# Designing a minibinder against MsrB

The target is peptide methionine sulfoxide reductase MsrB, an enzyme that repairs oxidized methionine in proteins. The binding site consists mostly of loops, where aromatic rings and prolines lie alongside acidic side chains.

Target sequence: MTKNTKTDNDWKNLLDAESYRVTRQSGTERPFTGKYWNFSKEGVYKCICCGESLFESETKFDAGCGWPSFFIPFNESCINEFEDNSLGMRRVEVKCSNCDAHLGHVFNDGPQPTGLRYCINSASLDFEDNQ

Starting binder, 90 residues: DEDEEEDYKKVKKIAAGVDAIKKKKDMGDDDMKQLQRYFMVLYKIRQRFKKNGLINKEEHRFFLRLMKLIMKLLQKVEEQQEAKKKKKKQ

The predicted pose of the binder on its target:
Amino acid sequence: MTKNTKTDNDWKNLLDAESYRVTRQSGTERPFTGKYWNFSKEGVYKCICCGESLFESETKFDAGCGWPSFFIPFNESCINEFEDNSLGMRRVEVKCSNCDAHLGHVFNDGPQPTGLRYCINSASLDFEDNQ
Amino acid sequence: DEDEEEDYKKVKKIAAGVDAIKKKKDMGDDDMKQLQRYFMVLYKIRQRFKKNGLINKEEHRFFLRLMKLIMKLLQKVEEQQEAKKKKKKQ
């Protein structure tokens, strides 16, 4: 292990159980149970593992699906996308590009201007209020 | 700064282009695609300004107003396209 990379055990000790399960074990929080599905404060959503800025409140929208949804990420480099065939479904997984935390999935059924819906686990996010 | 000056030129061009589209009575697919591109460019510029500490309160409000206007126009284009589909079916 290098000093630049946390081990799985380090993440277990740093994160609460749900955030660990979601971000390090590719779990999905139950719909309508997270902190942010019905949350409207202005600010930035950061990776709960590494603090990378991932989404802004201005791009959040109500998809009616029980998870926080965004139509565009914070910038072009903060998210990596991967084909995900788990659970018998073909989806596009999104991960934090800095620490590889599992965040959720992106779909093509979102609103203008992008047509994209980033459906993100609240458990993968930490909100920073605008100051 | 040469990069910052180029960004300001793009913002001015976008604002003018959005205003030109706003004045149209009937908007089509090309207008929708152009508005989507304008939004994406404007969003990227705003993020650069925020990262570099360049955005003040007036600029922040200007970006939000312009982005909101673009989204309203995109909604209008979608409504116009849906209305045309209903006429075509009848």

The binder's second and third helices meet the target's F71, I72, F74, Q112 and P113, while basic side chains pair with the target's E56 and E76. All structures and outcomes here are computer predictions, with nothing measured in a laboratory. Each variant is built on and compared with the baseline, the best design so far.

## Q36D

The binder's Q36, on helix 2, hydrogen-bonds to target Q112 and rests against target P113. Would Q36D disrupt binding? Yes, binding is predicted to suffer, and the mutation is dropped. No reliable bound structure emerges. Aspartate is short and charged, and may be costly to shield from water beside a proline ring.

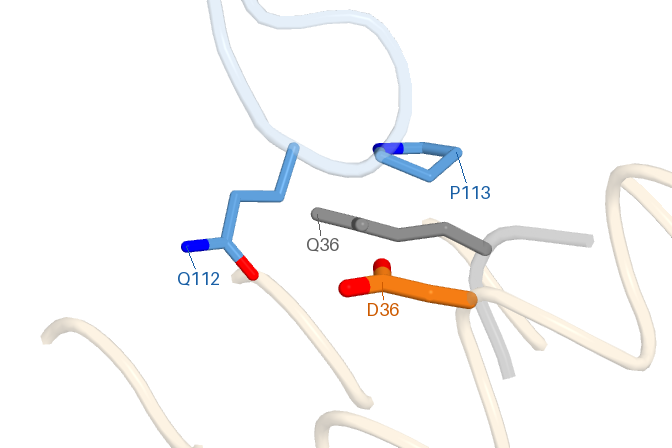
Q36D beside target Q112 and P113, with the old side chain gray, the new one orange and target residues blue. Each close-up shows one of several predicted models, with close polar atoms joined by dashes; some don't hold up in repeat predictions, and the text doesn't count them.

## Q36P/L74Y

The binder's Q36 and, on helix 3, its L74 both touch target Q112 and P113. Could Q36P/L74Y give a tighter hold? No, the predicted hold is looser, and the binder's placement is uncertain. Proline may distort helix 2, or tyrosine may crowd the target loop, but their effects cannot be separated.

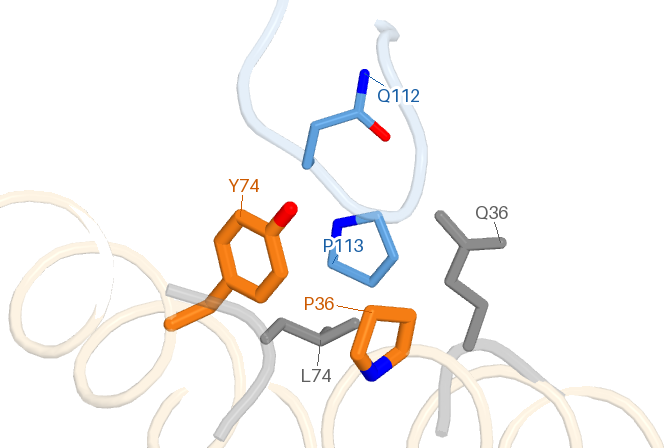
Q36P/L74Y beside target Q112 and P113.

## F39W

The binder's F39, on helix 2, lies against target F71 and P113. Does binding get worse or better with F39W? Most likely neither, by prediction, so the baseline stays. Tryptophan keeps both contacts and adds target I72, while binder M40 reaches target T114 and binder E78 reaches target Q112. A larger ring seems to fit, though the extra contacts bring no clear benefit.

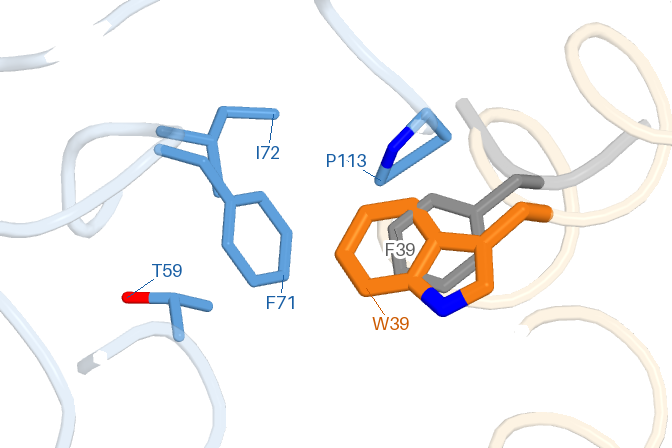
F39W among target T59, F71, I72 and P113.

## F39H

Would F39H, replacing the same ring against target F71 and P113, disrupt binding? Yes, modelled binding weakens, with no dependable arrangement of the complex. Histidine is smaller and more polar than phenylalanine, which probably suits this greasy patch poorly.

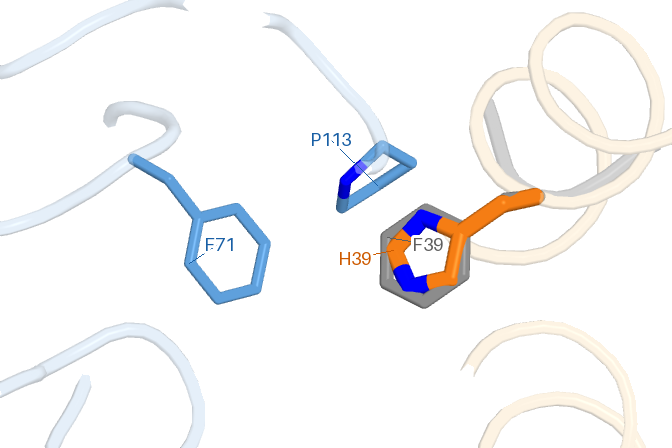
F39H beside target F71 and P113.

## Q36L/Y43F

On binder helix 2, Q36 meets target Q112 and P113, and Y43 leans on target I72 and F74. Could Q36L/Y43F tighten the hold? No, a looser hold is expected, and the new contacts cannot be read reliably. Both mutations remove hydrogen-bonding groups. The tyrosine hydroxyl may matter, but this pair cannot show which mutation is responsible.

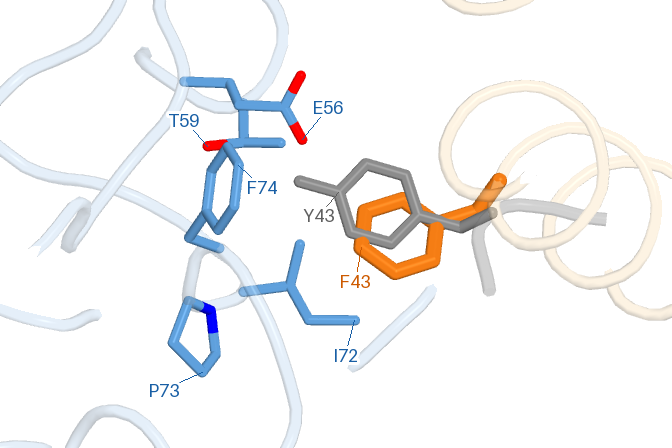
Y43F with target E56, T59, I72, P73 and F74.

## F39I

Is binding worse or better when F39I replaces the binder's ring against target F71 and P113? Worse, the prediction suggests, with no settled binding geometry. Isoleucine is hydrophobic but branched, so the patch may need a broad, flat face as well as a nonpolar one.

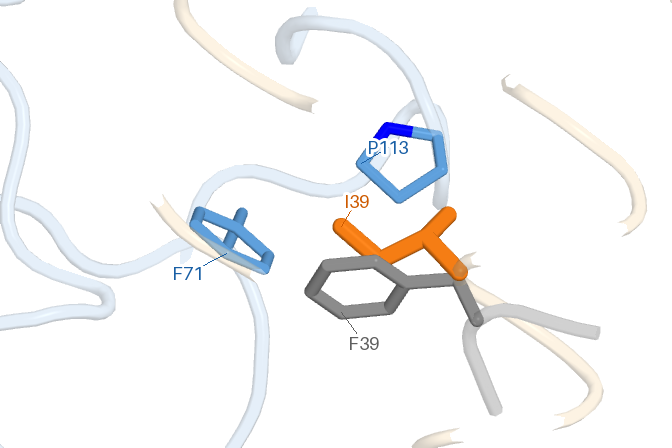
F39I beside target F71 and P113.

## R46V

The binder's R46, on helix 2, forms a salt bridge with target E56. Would R46V disrupt binding? Yes, predicted binding is disrupted, and no trustworthy complex results. Valine gives up the charge pair, apparently with nothing to compensate, and is also a poor helix former.

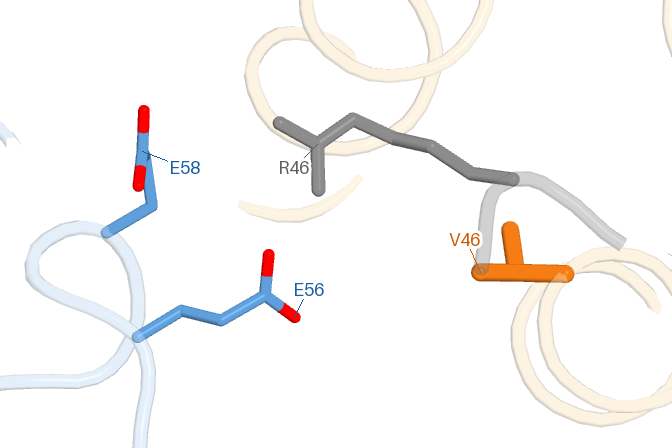
R46V near target E56 and E58.

## M40Y

The binder's M40, on helix 2, touches target I72. Could M40Y give a firmer grip? No, the computed grip is looser, and the binder's position is unclear. A bulky, rigid ring may not fit where flexible methionine does.

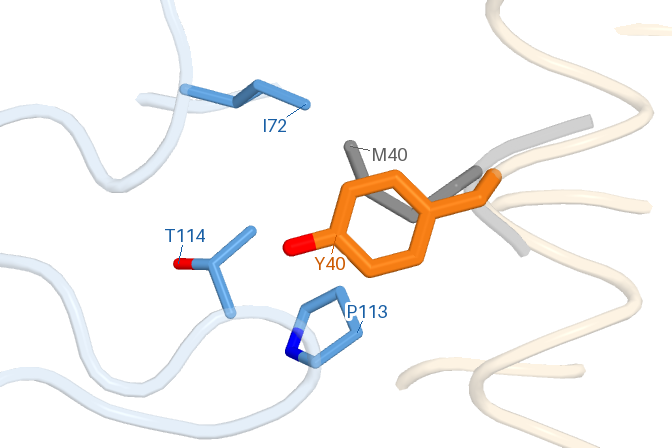
M40Y near target I72, P113 and T114.

## M40A/L74R

Binder M40 covers target I72, and binder L74 covers target Q112 and P113. Does M40A/L74R make binding worse or better? Most likely worse, by prediction, with no convincing bound structure. Alanine removes nonpolar surface and arginine brings charge to a packed position, so either could be responsible.

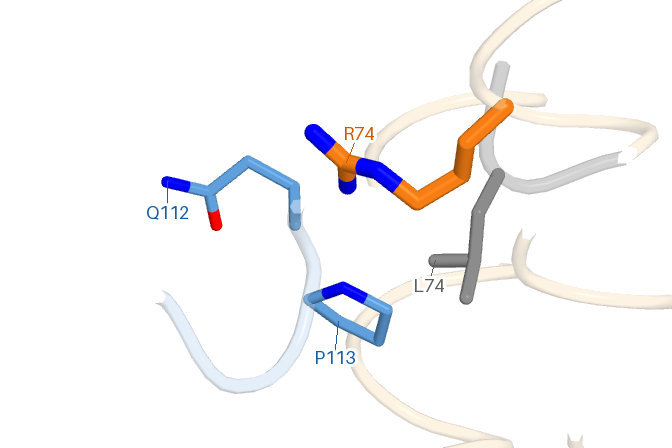
L74R beside target Q112 and P113.

## R46M

Would R46M, at the binder's salt bridge to target E56, disrupt binding? Yes, weaker binding is expected, and the contacts are uncertain. Methionine is comfortable in helices, so the lost charge pair, with no gain to offset it, is a likelier explanation shared with valine.

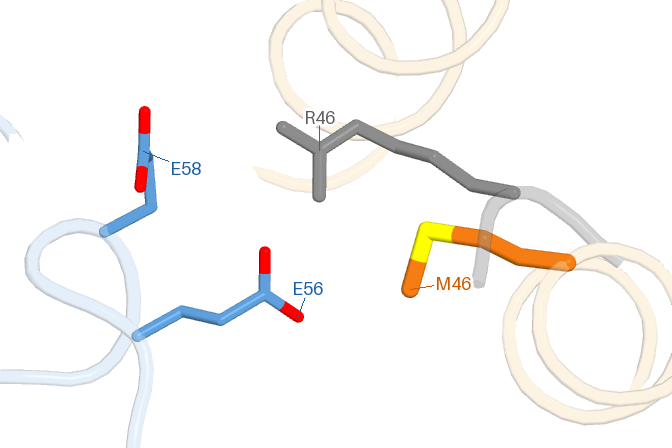
R46M near target E56 and E58.

## R46F/M71Y

Binder R46 pairs with target E56, while binder M71, on helix 3, rests on target F71. Could R46F/M71Y give a tighter hold? Yes, the predicted hold is far tighter, and this variant becomes the baseline.

Binder F46 only grazes target E56, but binder Y71 spans target F71 and P111. The binder's K50 and Q75 gain hydrogen bonds to the backbone of target F74 and Q112, respectively. Binder L64 now meets target E56, while binder M40 leaves target I72. Broader packing and the backbone bonds plausibly outweigh the lost salt bridge, although neither mutation can be credited alone.

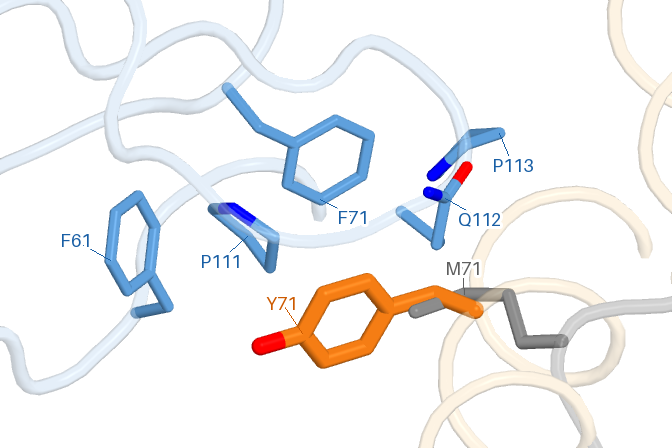
M71Y among target F61, F71, P111, Q112 and P113.

## Q47Y/L64V

Binder Q47, on helix 2, hydrogen-bonds to the backbone of target F74 and touches target N75. Binder L64, on helix 3, lies against target E56 and E58. Is binding worse or better with Q47Y/L64V? Far worse, according to the prediction, which offers no reliable placement. Tyrosine may crowd the loop, or the shorter valine may lose packing.

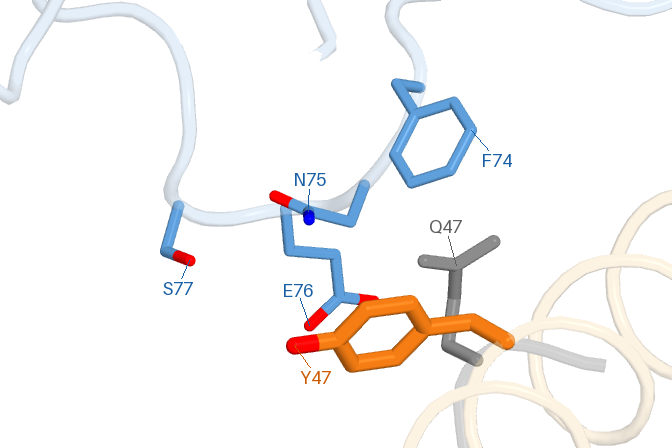
Q47Y beside target F74, N75, E76 and S77.

## Q47N

Would Q47N, shortening the binder side chain that meets target F74 and N75, disrupt binding? No, it enhances predicted binding and joins the baseline.

Binder N47 still touches target N75 but loses the backbone hydrogen bond. Meanwhile, binder Y43 gains packing and a backbone hydrogen bond with target N75, and binder M40 returns to target I72. The shorter amide may let its neighbors settle against the loop.

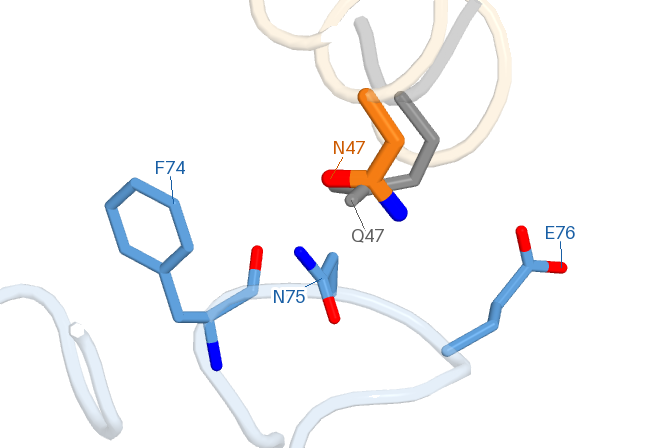
Q47N beside target F74, N75 and E76.

## Y43V/K50Y

Binder Y43 now touches target I72 and N75 and hydrogen-bonds to the target backbone at P73 and N75. Binder K50, also on helix 2, forms a salt bridge with target E56, lies against target F74 and bonds to its backbone. Could Y43V/K50Y tighten the hold? No, the modelled hold is far looser, with no dependable complex. The pair probably dismantles much of this polar network, though each mutation's share is unknown.

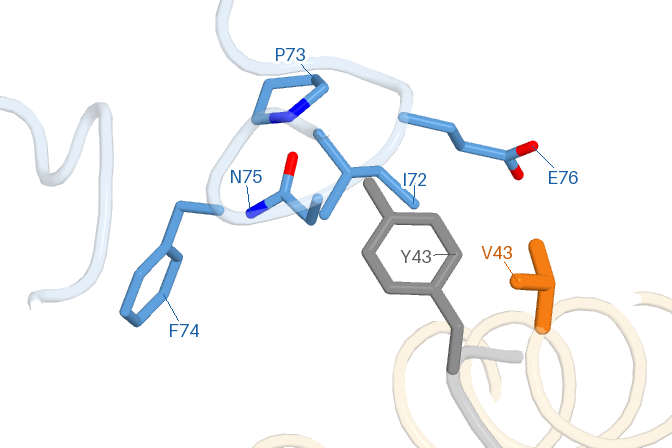
Y43V with target I72, P73, F74, N75 and E76.

## F39H on the current baseline

Binder F39 now contacts target F71, I72 and P113. Does F39H make binding worse or better in this setting? Far worse is the prediction, again without a credible bound structure. The improvements elsewhere apparently cannot replace a hydrophobic ring here.

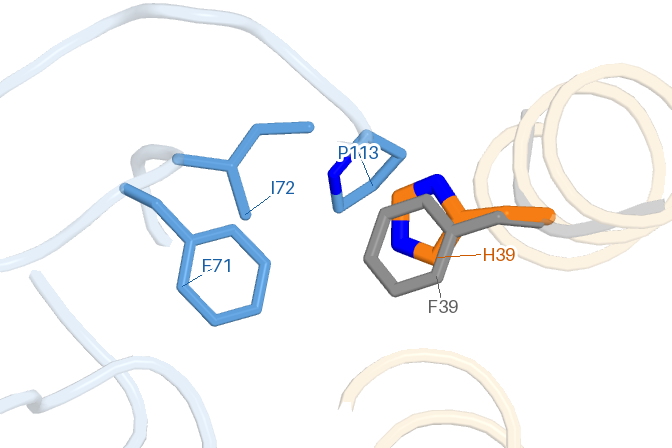
F39H laid onto the baseline's pose, with target F71, I72 and P113.

## R65K

The binder's R65, on helix 3, has no lasting contact with the target. Would R65K disrupt binding? No, computed binding looks undisturbed, and the baseline is unchanged. Lysine also makes no consistent contact, although binder K68 gains one with target E58. Keeping the charge at a position outside the interface probably changes little.

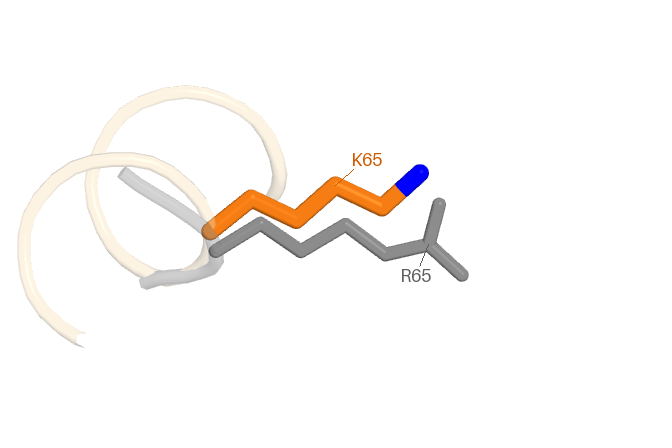
R65K, with no target residue close enough to be drawn.

## Q36I

Binder Q36 still hydrogen-bonds to target Q112 and touches target P113. Could Q36I give a tighter hold? No, the predicted hold stays similar, so glutamine remains. Isoleucine nestles against both target residues, suggesting that packing can stand in for the hydrogen bond on this baseline.

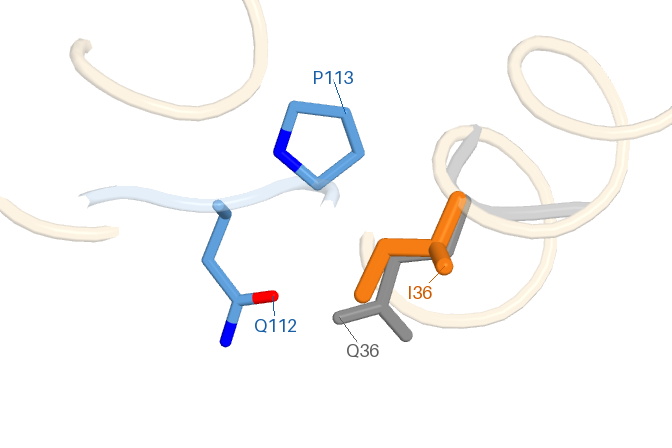
Q36I beside target Q112 and P113.

## Q36I/L64F

Binder Q36 meets target Q112 and P113, and binder L64 meets target E56 and E58. Is binding worse or better with Q36I/L64F? It is expected to be far worse.

Binder I36 touches only target P113, while binder F64 adds target T59 and F74 to leucine's contacts. Binder F39 reaches target T114, and binder N47 touches target E76 and bonds to its backbone. However, binder M40 leaves target I72, and binder K50 loses both its salt bridge and its backbone hydrogen bond. The larger ring may shift the helices on the site.

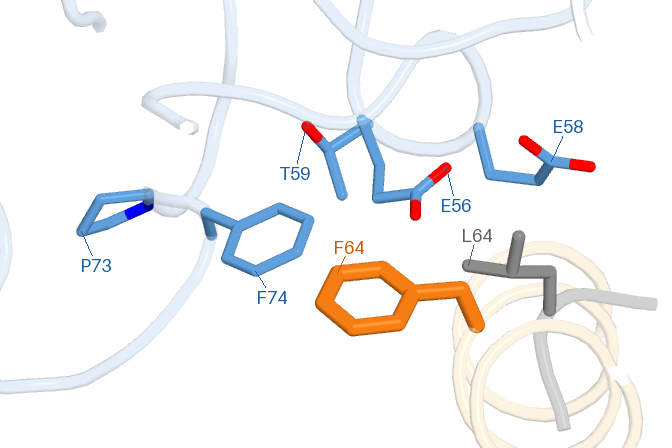
L64F in the double variant, with target E56, E58, T59, P73 and F74.

## L64F

Would L64F alone, replacing the binder's leucine against target E56 and E58, disrupt binding? Yes, predicted binding falls sharply, so this mutation is enough to do the damage.

The ring again adds target T59 and F74, and the binder's F39, N47 and H60 gain contacts with target T114, E76 and F74, respectively. Yet binder M40 loses target I72, and binder Y43 loses its packing and hydrogen bond with target N75. In both variants, extra bulk seems to displace more valuable interactions.

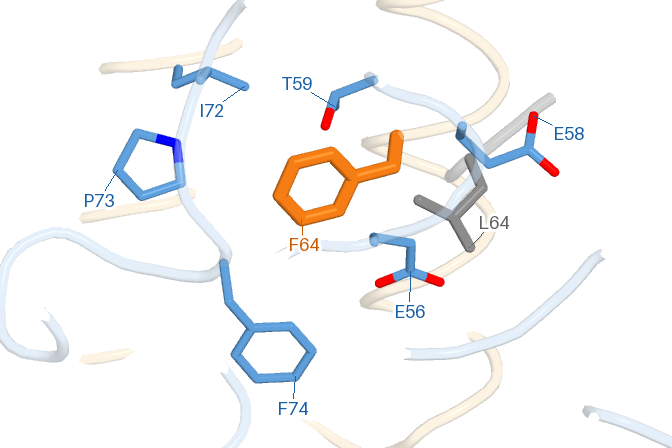
L64F with target E56, E58, T59, I72, P73 and F74.

## What MsrB wants from a binder

The best design carries R46F/Q47N/M71Y. It is predicted to bind far better than the starting design, and its interface is modelled with confidence.

Final sequence: DEDEEEDYKKVKKIAAGVDAIKKKKDMGDDDMKQLQRYFMVLYKIFNRFKKNGLINKEEHRFFLRLMKLIYKLLQKVEEQQEAKKKKKKQ

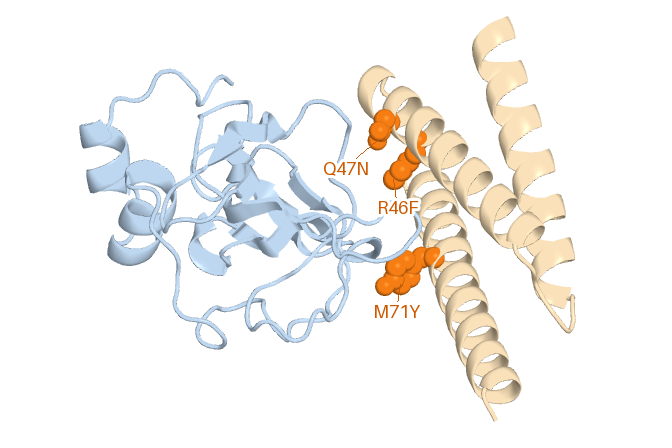
The final complex, with the target pale blue, the binder pale orange and the R46F/Q47N/M71Y side chains as orange spheres.

The predictions favor hydrophobic cover for target F71, I72, P111 and P113, supplied by the binder's F39, M40, Y71 and L74. Binder position 39 does best with a large aromatic ring, either phenylalanine or tryptophan. Tyrosine at binder position 71 and phenylalanine at 46 are supported only as a pair.

They also favor hydrogen bonds to the target's loop backbone, made by the binder's Y43, K50, K68 and Q75, with binder K50 and H60 engaging target E56. On the binder, a short amide suits position 47, leucine suits 64, and 36 accepts glutamine or isoleucine.

The binder mutations they disfavor are aspartate at 36, histidine or isoleucine at 39, tyrosine at 40, phenylalanine at 64, and removing the salt bridge at 46 without compensation. Added contacts alone do not improve predicted binding, so check each one against what it displaces.